# An antibody Fv against a DUF4259 protein

The target was a DUF4259 domain-containing protein from Intrasporangiaceae, possibly a single domain of it. Its site combined an aspartate-rich helix, a neighboring arginine, and a stretch of loop and helix bearing both charged and hydrophobic side chains.

Target sequence: MARVRTGPFENDDALDFLDQLEEAEPAERPVRVLRALRRVVGTEEYIDAPVMAEAVAAAAVVAASEDPEAVVGERYLPPWLDSDPLDVDEELEELASQALHRALRPDQNEWWELWEEAAATDDVTEVVSRYLEVFGD

Starting antibody: VH: EVKLLESGGGLVKPGGSLKLSCTASGISFSSDTSSWVRQIPEKRLEWVASIRRSGNIFYPDSVAGRFTISRDNVRNILYLQMSSLRSEDTALYYCARDLEFDYWGQGTLVTVSS VL: DIVMTQAAFSNPVTLGTSASISCRSTKSLTYYKAGGYLYWYLQKPGQSPQLLIYQLSNRASGVPNRFSSSGSGTDFTLRISRVEAEDVGVYYCAQARHRPYTFGGGTKLEIK

Co-folded model of the target and the binder:
């Protein structure tokens, strides 16, 4: 049976975003991460799967910047993250937490619909919940 | 069942061109990264091209400017257009799925010789 | 580019005994206490390569637990306990830390 890819970096949308972060100056990475998170937080619009996938990857980068153990065992770890973690402030942490909560809500969420079609919502919820624990949720 | 099958290999003179194809069943080239990897007999494997779901494309310096990866998402075919071929391009060319190369085709042989 | 180095041949082994295959990289392939960027592939005679180990120590689906991989930094070892005839082939290490993704030259497992 094919392996289910529930990790935050186990998709091309996440990897394209992480490449953009790697290419950016380290000081600009928090702004790019914040922008990705804001696309899913507080919107009333339907969220496309690539947009949510990018936000979930961004939140995992925030979590790993606070606690590197959070991503131990994940596939496709960004190679710069251990030497150049983000400087995480309270706003960025709160947006990351809010983005992950939004990812788990099924309404107007194509990313969630795809997990329902794959019959893997329990698995992906477990993954996201581990990251929420980093934020105290 | 995932199945990848390459075709289009053959004998070509230096400076020539050749287009390889890879057909797939059980997976879609539009869903994940797809790659070409080559193997020179009794030498190491060498990554030569990848295309992401987004259409972003990557090559090593050894083939950049000479090889072009592309795909036809409707027909589910992956391509490698090779030009300005050199003797060192002689190899068995595989298509492979994903960044971890978890599925490989059988390979198609390209021989570049006078 | 990250260079991956392997010996071309293992020491010949008797069926049922253990074999070890070494791999070295020119850059660290581990992340915070754990492996992350090292892979192993097996190419059996007449076959395409197949994924054996991902992220240093995880066995791909269907790979028997007598295969294990360990190491840190730049030095890695694939160990095969109780070698069987079906284990004959060439073992490649590879890295996925930085493009270009690179493979070792392969180590041929020989049985005595």
């Amino acid at each position: 049976m094919a392996r289910v890819r529930t990790g935050p970096f186990e998709n091309d949308d996440a990897l394209d975003f992480l490449d953009q972060l790697e290419e950016a100056e380290p000081a600009e990475r928090p702004v790019r991460v914040l922008r990705a998170l804001r696309r899913v937080v507080g919107t009333e619009e339907y969220i496309d799967a690539p947009v949510m996938a990018e936000a979930v990857a961004a939140a995992a980068v925030v979590a790993a910047s606070e606690d590197p153990e959070a991503v131990v065992g994940e596939r496709y770890l960004p190679p710069w993250l251990d030497s150049d973690p983000l400087d995480v402030d309270e706003e960025l942490e709160e947006l990351a937490s809010q983005a992950l909560h939004r990812a788990l809500r099924p309404d107007q969420n194509e990313w969630w619909e795809l997990w329902e079609e794959a019959a893997a919502t329990d698995d992906v919820t477990e993954v996201v919940s581990r990251y929420l624990e980093v934020f105290g949720d | 069942e995932v199945k990848l099958l390459e075709s289009g290999g053959g004998l070509v003179k230096p400076g020539g061109s050749l287009k390889l194809s890879c057909t797939a069943s059980g997976i879609s080239f539009s869903s994940d990264t797809s790659s070409w990897v080559r193997q020179i007999p009794e030498k190491r494997l060498e990554w030569v091209a990848s295309i992401r779901r987004s259409g972003n494309i990557f090559y090593p310096d050894s083939v950049a400017g000479r090889f072009t990866i592309s795909r036809d998402n409707v027909r589910n075919i992956l391509y490698l257009q090779m030009s300005s071929l050199r003797s060192e391009d002689t190899a068995l060319y595989y298509c492979a799925r994903d960044l971890e190369f978890d599925y490989w085709g059988q390979g198609t042989l390209v021989t570049v010789s006078s | 580019d990250i260079v991956m180095t392997q010996a071309a041949f293992s020491n010949p082994v008797t069926l049922g005994t253990s074999a070890s295959i070494s791999c070295r990289s020119t850059k660290s392939l581990t992340y915070y206490k754990a492996g992350g960027y090292l892979y192993w592939y097996l190419q059996k005679p007449g076959q395409s390569p197949q994924l054996l180990i991902y992220q240093l120590s995880n066995r791909a689906s269907g790979v028997p637990n007598r295969f294990s991989s360990s190491g840190s930094g730049t030095d890695f070892t694939l160990r095969i306990s109780r070698v069987e005839a079906e284990d004959v082939g060439v073992y490649y290490c590879a890295q996925a830390r930085h493009r270009p993704y690179t493979f070792g030259g392969g180590t041929k497992l020989e049985i005595k």

Numbering runs sequentially along each chain, and residues without a heavy-chain or light-chain label belong to the target. All structures were models, and all outcomes were predicted from them rather than measured. Each variant was compared with the parent sequence, the best design up to that point.

## The binding loops around Arg75 and Tyr76

The first variant combined heavy-chain F29L and E100D. The phenylalanine had no stable target contact, while the glutamate lay against Arg75 and Tyr76 and formed a salt bridge with Arg75. The calculation favored the pair, which became the parent sequence. Heavy-chain Leu29 also made no steady contact, but heavy-chain Asp100 rested against Tyr76 and hydrogen-bonded to it. The shorter acid may suit that tyrosine better, although neither substitution was tested alone.

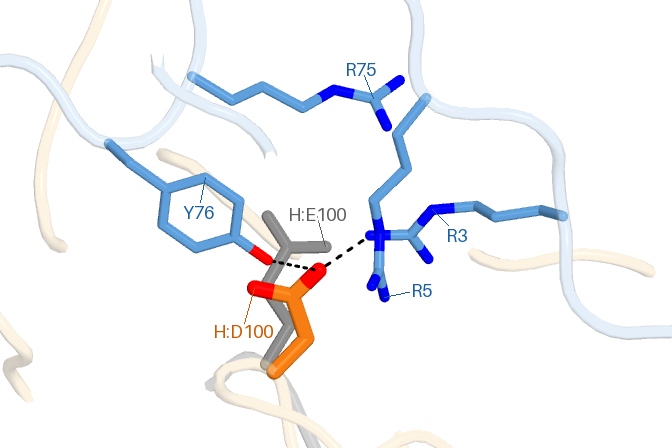
Heavy-chain E100D near Arg75 and Tyr76, with the old side chain gray, the new one orange and target residues blue. Only one of the repeated predictions is pictured each time, with dashes for its possible hydrogen bonds; the text counts only contacts that most of the models share.

Heavy-chain S54H and R97W came with light-chain Q55I. The serine had hydrogen-bonded to Asp16, the arginine sat near the like-charged Arg5, and the glutamine touched Arg75. This variant was predicted to bind much more weakly. The histidine turned to Asp13, the tryptophan met Ala2, and the isoleucine contacted Arg75 and Tyr76. Heavy-chain Asp100 no longer lay against Tyr76, and heavy-chain Asp102 lost a salt bridge to Arg5, so the new side chains may have displaced useful contacts.

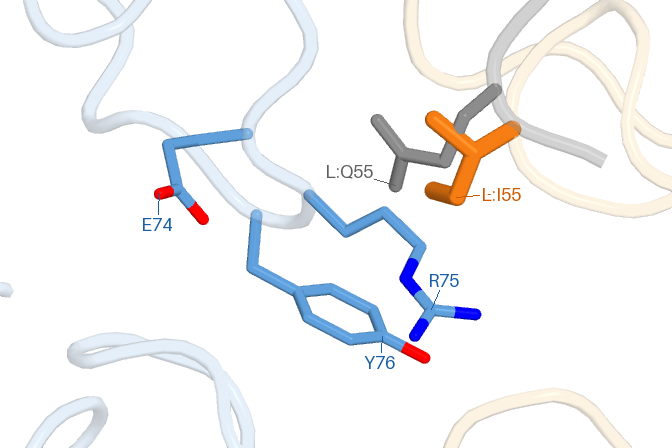
Light-chain Q55I beside Glu74, Arg75 and Tyr76.

Next came heavy-chain L99Y with light-chain Y31M and Y39M. The leucine had spanned Leu15 and Tyr76. Light-chain Tyr31 covered Val71, Leu77, Leu81 and Asp82, while light-chain Tyr39 only grazed Tyr76. The predicted effect was strongly negative. Heavy-chain Tyr99 kept only Leu15, light-chain Met31 lost Val71, and light-chain Met39 had no lasting contact. Poorer packing across the site's hydrophobic parts was a likely cause.

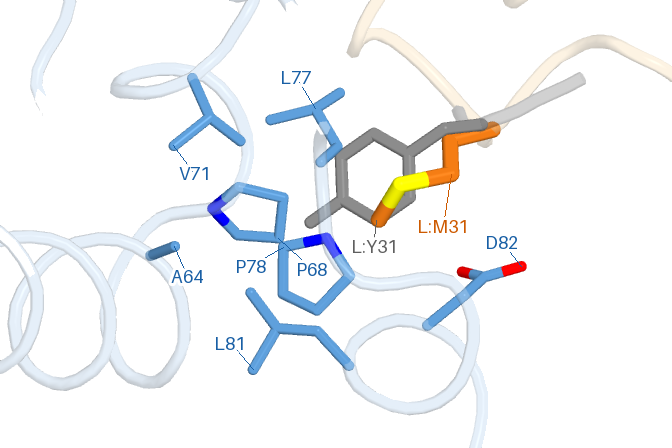
Light-chain Y31M among Val71, Leu77, Leu81 and Asp82.

Heavy-chain T33Y, R97G and D100E replaced, respectively, a threonine bonded to Asp12 through both backbone and side chain, the arginine near Arg5, and the aspartate on Tyr76. The calculation strongly disfavored them. The glutamate regained its Arg75 salt bridge, but neither the tyrosine nor the glycine engaged the target. Losing both hydrogen bonds to Asp12 probably contributed, since a bulky ring cannot place its hydroxyl where threonine does.

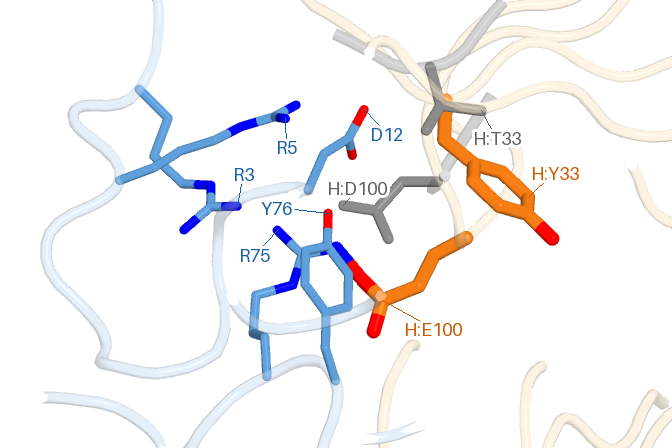
Heavy-chain D100E and T33Y with Asp12, Arg75 and Tyr76.

## The acidic helix

Heavy-chain D32R and R52Q were joined by light-chain T30S. The aspartate had paired with Arg5, close to Asp12. The arginine lay across Asp12 and Leu15 and formed salt bridges with Asp16 and Asp19, while the threonine brushed Asp82. Predicted binding was far weaker, and the model gave no reliable placement from which to read new contacts. Reversing the charge facing Arg5 while removing the one facing two aspartates plausibly undermined the electrostatic match.

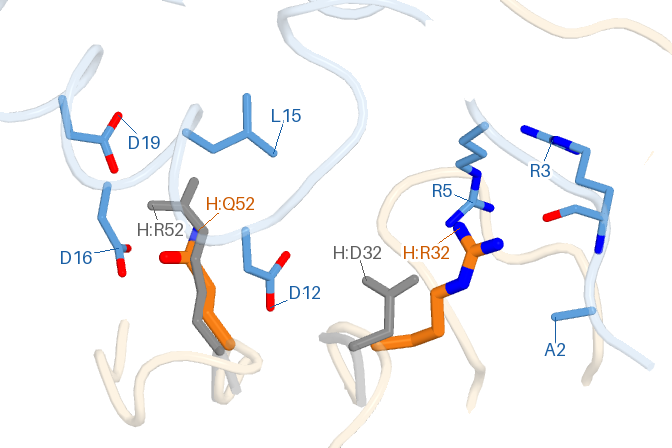
Heavy-chain R52Q and D32R, overlaid on the parent's pose, near Arg5, Asp12, Leu15, Asp16 and Asp19.

Heavy-chain N56D altered an asparagine hydrogen-bonded to Asp16, and light-chain T30A altered the threonine skimming Asp82. This pair was disfavored by the calculation. The alanine remained peripheral, whereas the new aspartate put a negative charge beside Asp16. Exchanging a hydrogen bond for repulsion was the likeliest explanation.

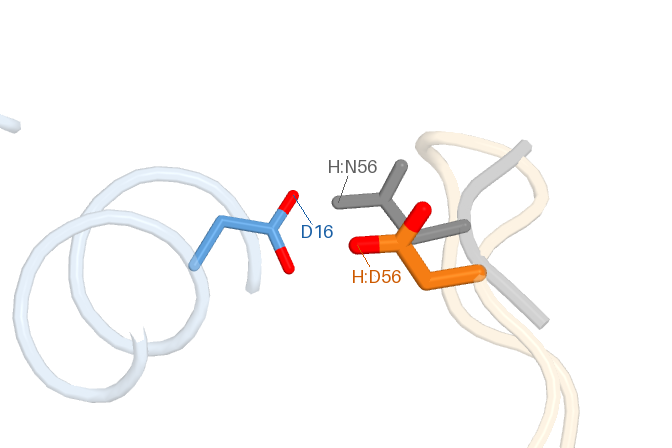
Heavy-chain N56D next to Asp16.

Another variant carried heavy-chain S54N and D100P with light-chain Y39R. The original residues had bonded to Asp16, bonded to Tyr76 and lightly touched Tyr76, respectively. It was predicted to bind far more weakly. The asparagine retained Asp16 and added contacts with Asp12, but the proline made no steady contact and the arginine approached the like-charged Arg75. The damage probably arose around Arg75 and Tyr76, where an acid was lost and a positive charge introduced.

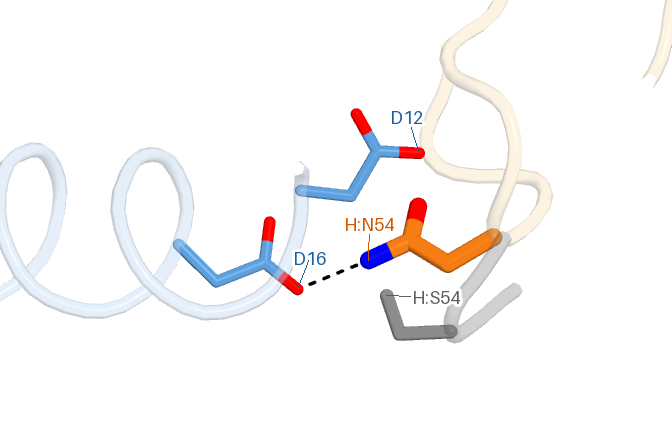
Heavy-chain S54N with Asp12 and Asp16.

## The light-chain face and its heavy-chain neighbors

Light-chain Y32F, Y54V and N58E were introduced together. Light-chain Tyr32 had touched Pro68 and hydrogen-bonded to Glu69, and the framework residue light-chain Tyr54 lay against Arg75 and hydrogen-bonded to it. The asparagine had no regular partner. The variant was predicted to bind more tightly and became the parent sequence. The phenylalanine kept Pro68, the valine still touched Arg75, and the glutamate formed a salt bridge with Arg75, which heavy-chain Asp100 also paired with in this model. Better charge pairing may have outweighed the two lost hydrogen bonds, though the individual contributions were unresolved.

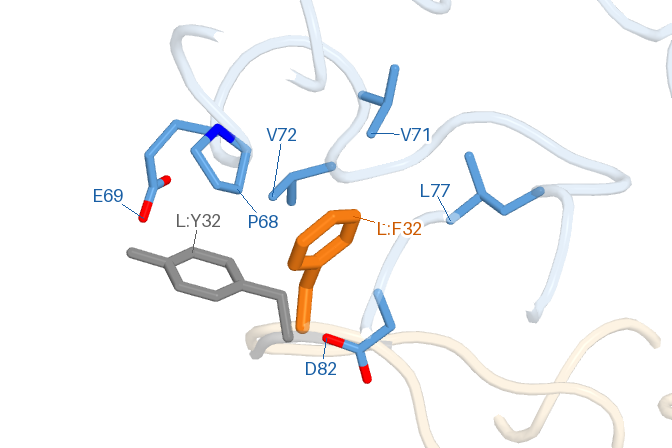
Light-chain Y32F near Pro68 and Glu69.

Heavy-chain R53S accompanied light-chain V54Y and R97Y. The heavy-chain arginine had contacted Asp12 and formed a salt bridge with Asp13, the valine touched Arg75, and the light-chain arginine rested on Pro79. The predicted effect was negative. The serine bonded to Asp12 but did not reach Asp13. Both tyrosines kept their predecessors' packing partners, yet light-chain Glu58 lost Arg75. The two missing salt bridges could account for the decline.

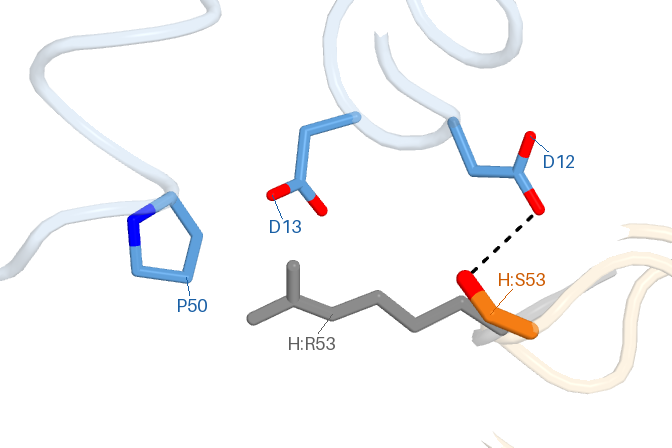
Heavy-chain R53S beside Asp12 and Asp13.

Heavy-chain D98G removed an aspartate that lay against Arg5 in a salt bridge, while light-chain Y31V removed the ring covering Leu77, Leu81 and Asp82. The calculation disfavored this variant heavily. The glycine made no stable contact, the valine lost Leu81, and heavy-chain Asp100 lost its Arg75 salt bridge and its packing against Tyr76. Besides deleting a charge, glycine may have loosened the third heavy-chain loop.

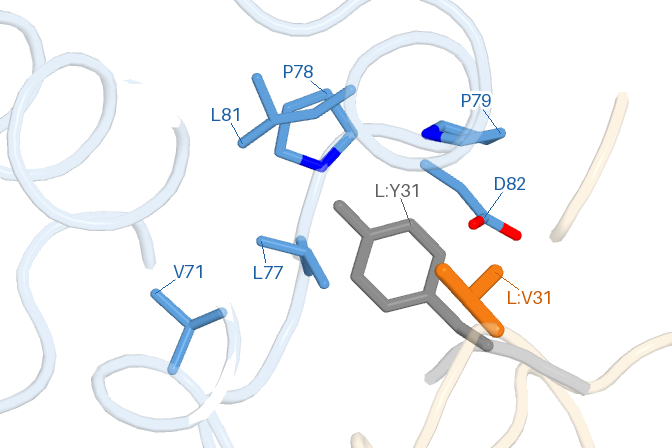
Light-chain Y31V with Leu77, Leu81 and Asp82.

Light-chain Y31V was also paired with light-chain V54Y, changing that same ring and the valine on Arg75. Predicted binding weakened. The new valine touched only Leu77, the tyrosine shifted to Arg3, and heavy-chain Asp100 also traded Arg75 for Arg3. Valine was probably too small to cover the hydrophobic patch. The smaller decline than with heavy-chain D98G suggested that the Arg5 salt bridge mattered too.

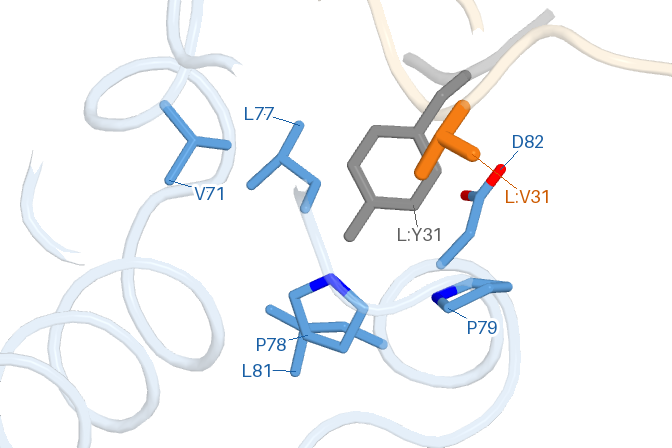
Light-chain Y31V near Leu77, Pro79 and Leu81.

## Contacts along the helix and the Leu77 loop

Heavy-chain D32Y replaced an acid paired with Arg5, and light-chain Y37F replaced a tyrosine that touched Pro79 and hydrogen-bonded to the Leu77 backbone. The predicted effect was large and negative. The new tyrosine scarcely reached Arg5 or Asp12, while the phenylalanine lay against Leu77 and Pro79 without a hydroxyl to donate. Packing apparently could not replace the lost polar interactions, even with light-chain Arg97 gaining bonds to Pro79 and Asp82.

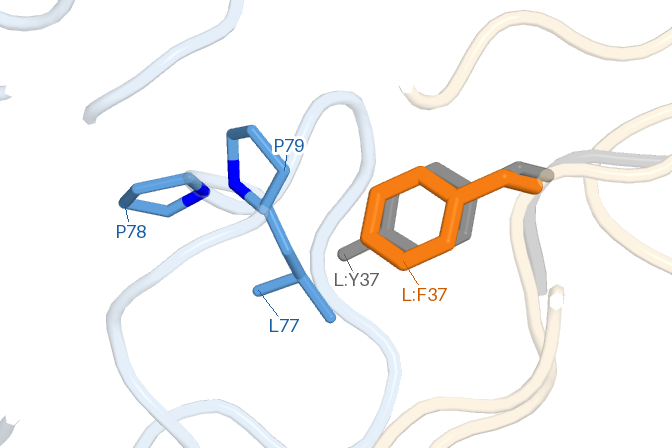
Light-chain Y37F alongside Leu77, Pro78 and Pro79.

Heavy-chain R53S and light-chain R97Y returned, now with light-chain Y31V. The old residues had engaged Asp12 and Asp13, Pro79, and the patch around Leu81, respectively. This combination was predicted to bind more weakly. The serine again missed Asp13, and both the new tyrosine and the valine touched Pro79. Light-chain Phe32 took up Leu77, Leu81 and Asp82, but this apparently did not make up for the missing ring and salt bridge.

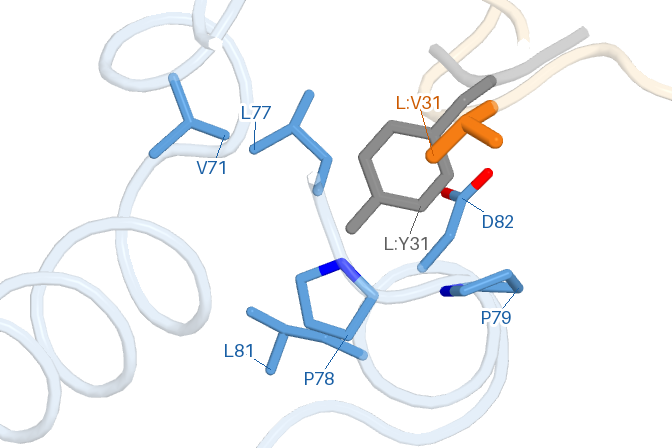
Light-chain Y31V with Leu77, Pro79, Leu81 and Asp82.

Heavy-chain S54G and D100Q changed the serine bonded to Asp16 and the aspartate holding Arg75 and Tyr76. The calculation disfavored the pair. The glycine had no steady contact, and the glutamine still touched Tyr76 but offered Arg75 only a neutral hydrogen bond. Either the lost hydroxyl or the lost charge could have been responsible.

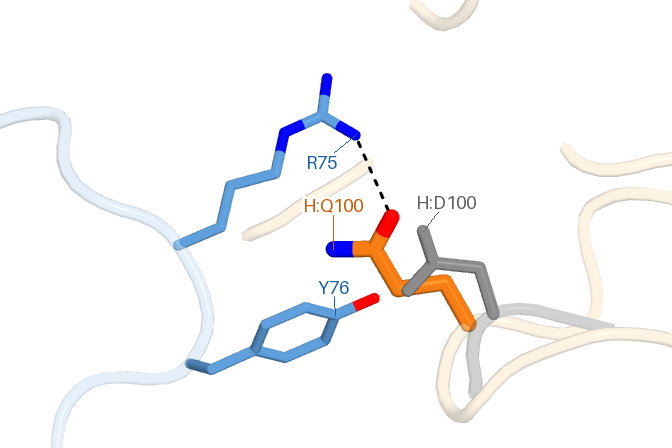
Heavy-chain D100Q beside Arg75 and Tyr76.

## The interface as a whole

The best design carried heavy-chain F29L and E100D with light-chain Y32F, Y54V and N58E. It was predicted to bind much more tightly than the starting antibody, and its interface was modeled with confidence.

Final antibody: VH: EVKLLESGGGLVKPGGSLKLSCTASGISLSSDTSSWVRQIPEKRLEWVASIRRSGNIFYPDSVAGRFTISRDNVRNILYLQMSSLRSEDTALYYCARDLDFDYWGQGTLVTVSS VL: DIVMTQAAFSNPVTLGTSASISCRSTKSLTYFKAGGYLYWYLQKPGQSPQLLIVQLSERASGVPNRFSSSGSGTDFTLRISRVEAEDVGVYYCAQARHRPYTFGGGTKLEIK

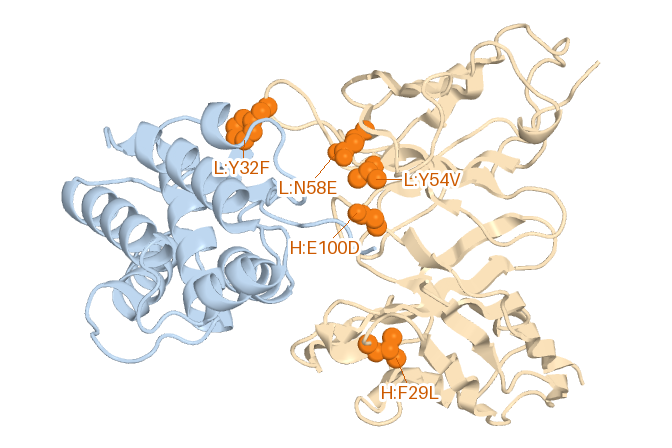
The final complex, with the target pale blue, the antibody pale orange and the substituted side chains as orange spheres.

Because substitutions came in groups, the preferences at single positions remained inferences. Along the acidic helix, the predictions favored positive charges at heavy-chain Arg52 and Arg53, with small hydrogen-bond donors at heavy-chain Thr33, Ser54 and Asn56. The target's arginines called for acids: heavy-chain Asp32 and Asp98 for Arg5, and heavy-chain Asp100 and light-chain Glu58 for Arg75, with a compact light-chain Val54 alongside.

The favored design also placed heavy-chain Leu99 between Leu15 and Tyr76, the light-chain Tyr31 ring over Leu77 and Leu81, and the light-chain Tyr37 hydroxyl at the Leu77 backbone. The calculations argued against putting an acid beside Asp16 or a positive charge beside Arg75, shrinking light-chain Tyr31, or trading salt bridges and hydrogen bonds for bulk.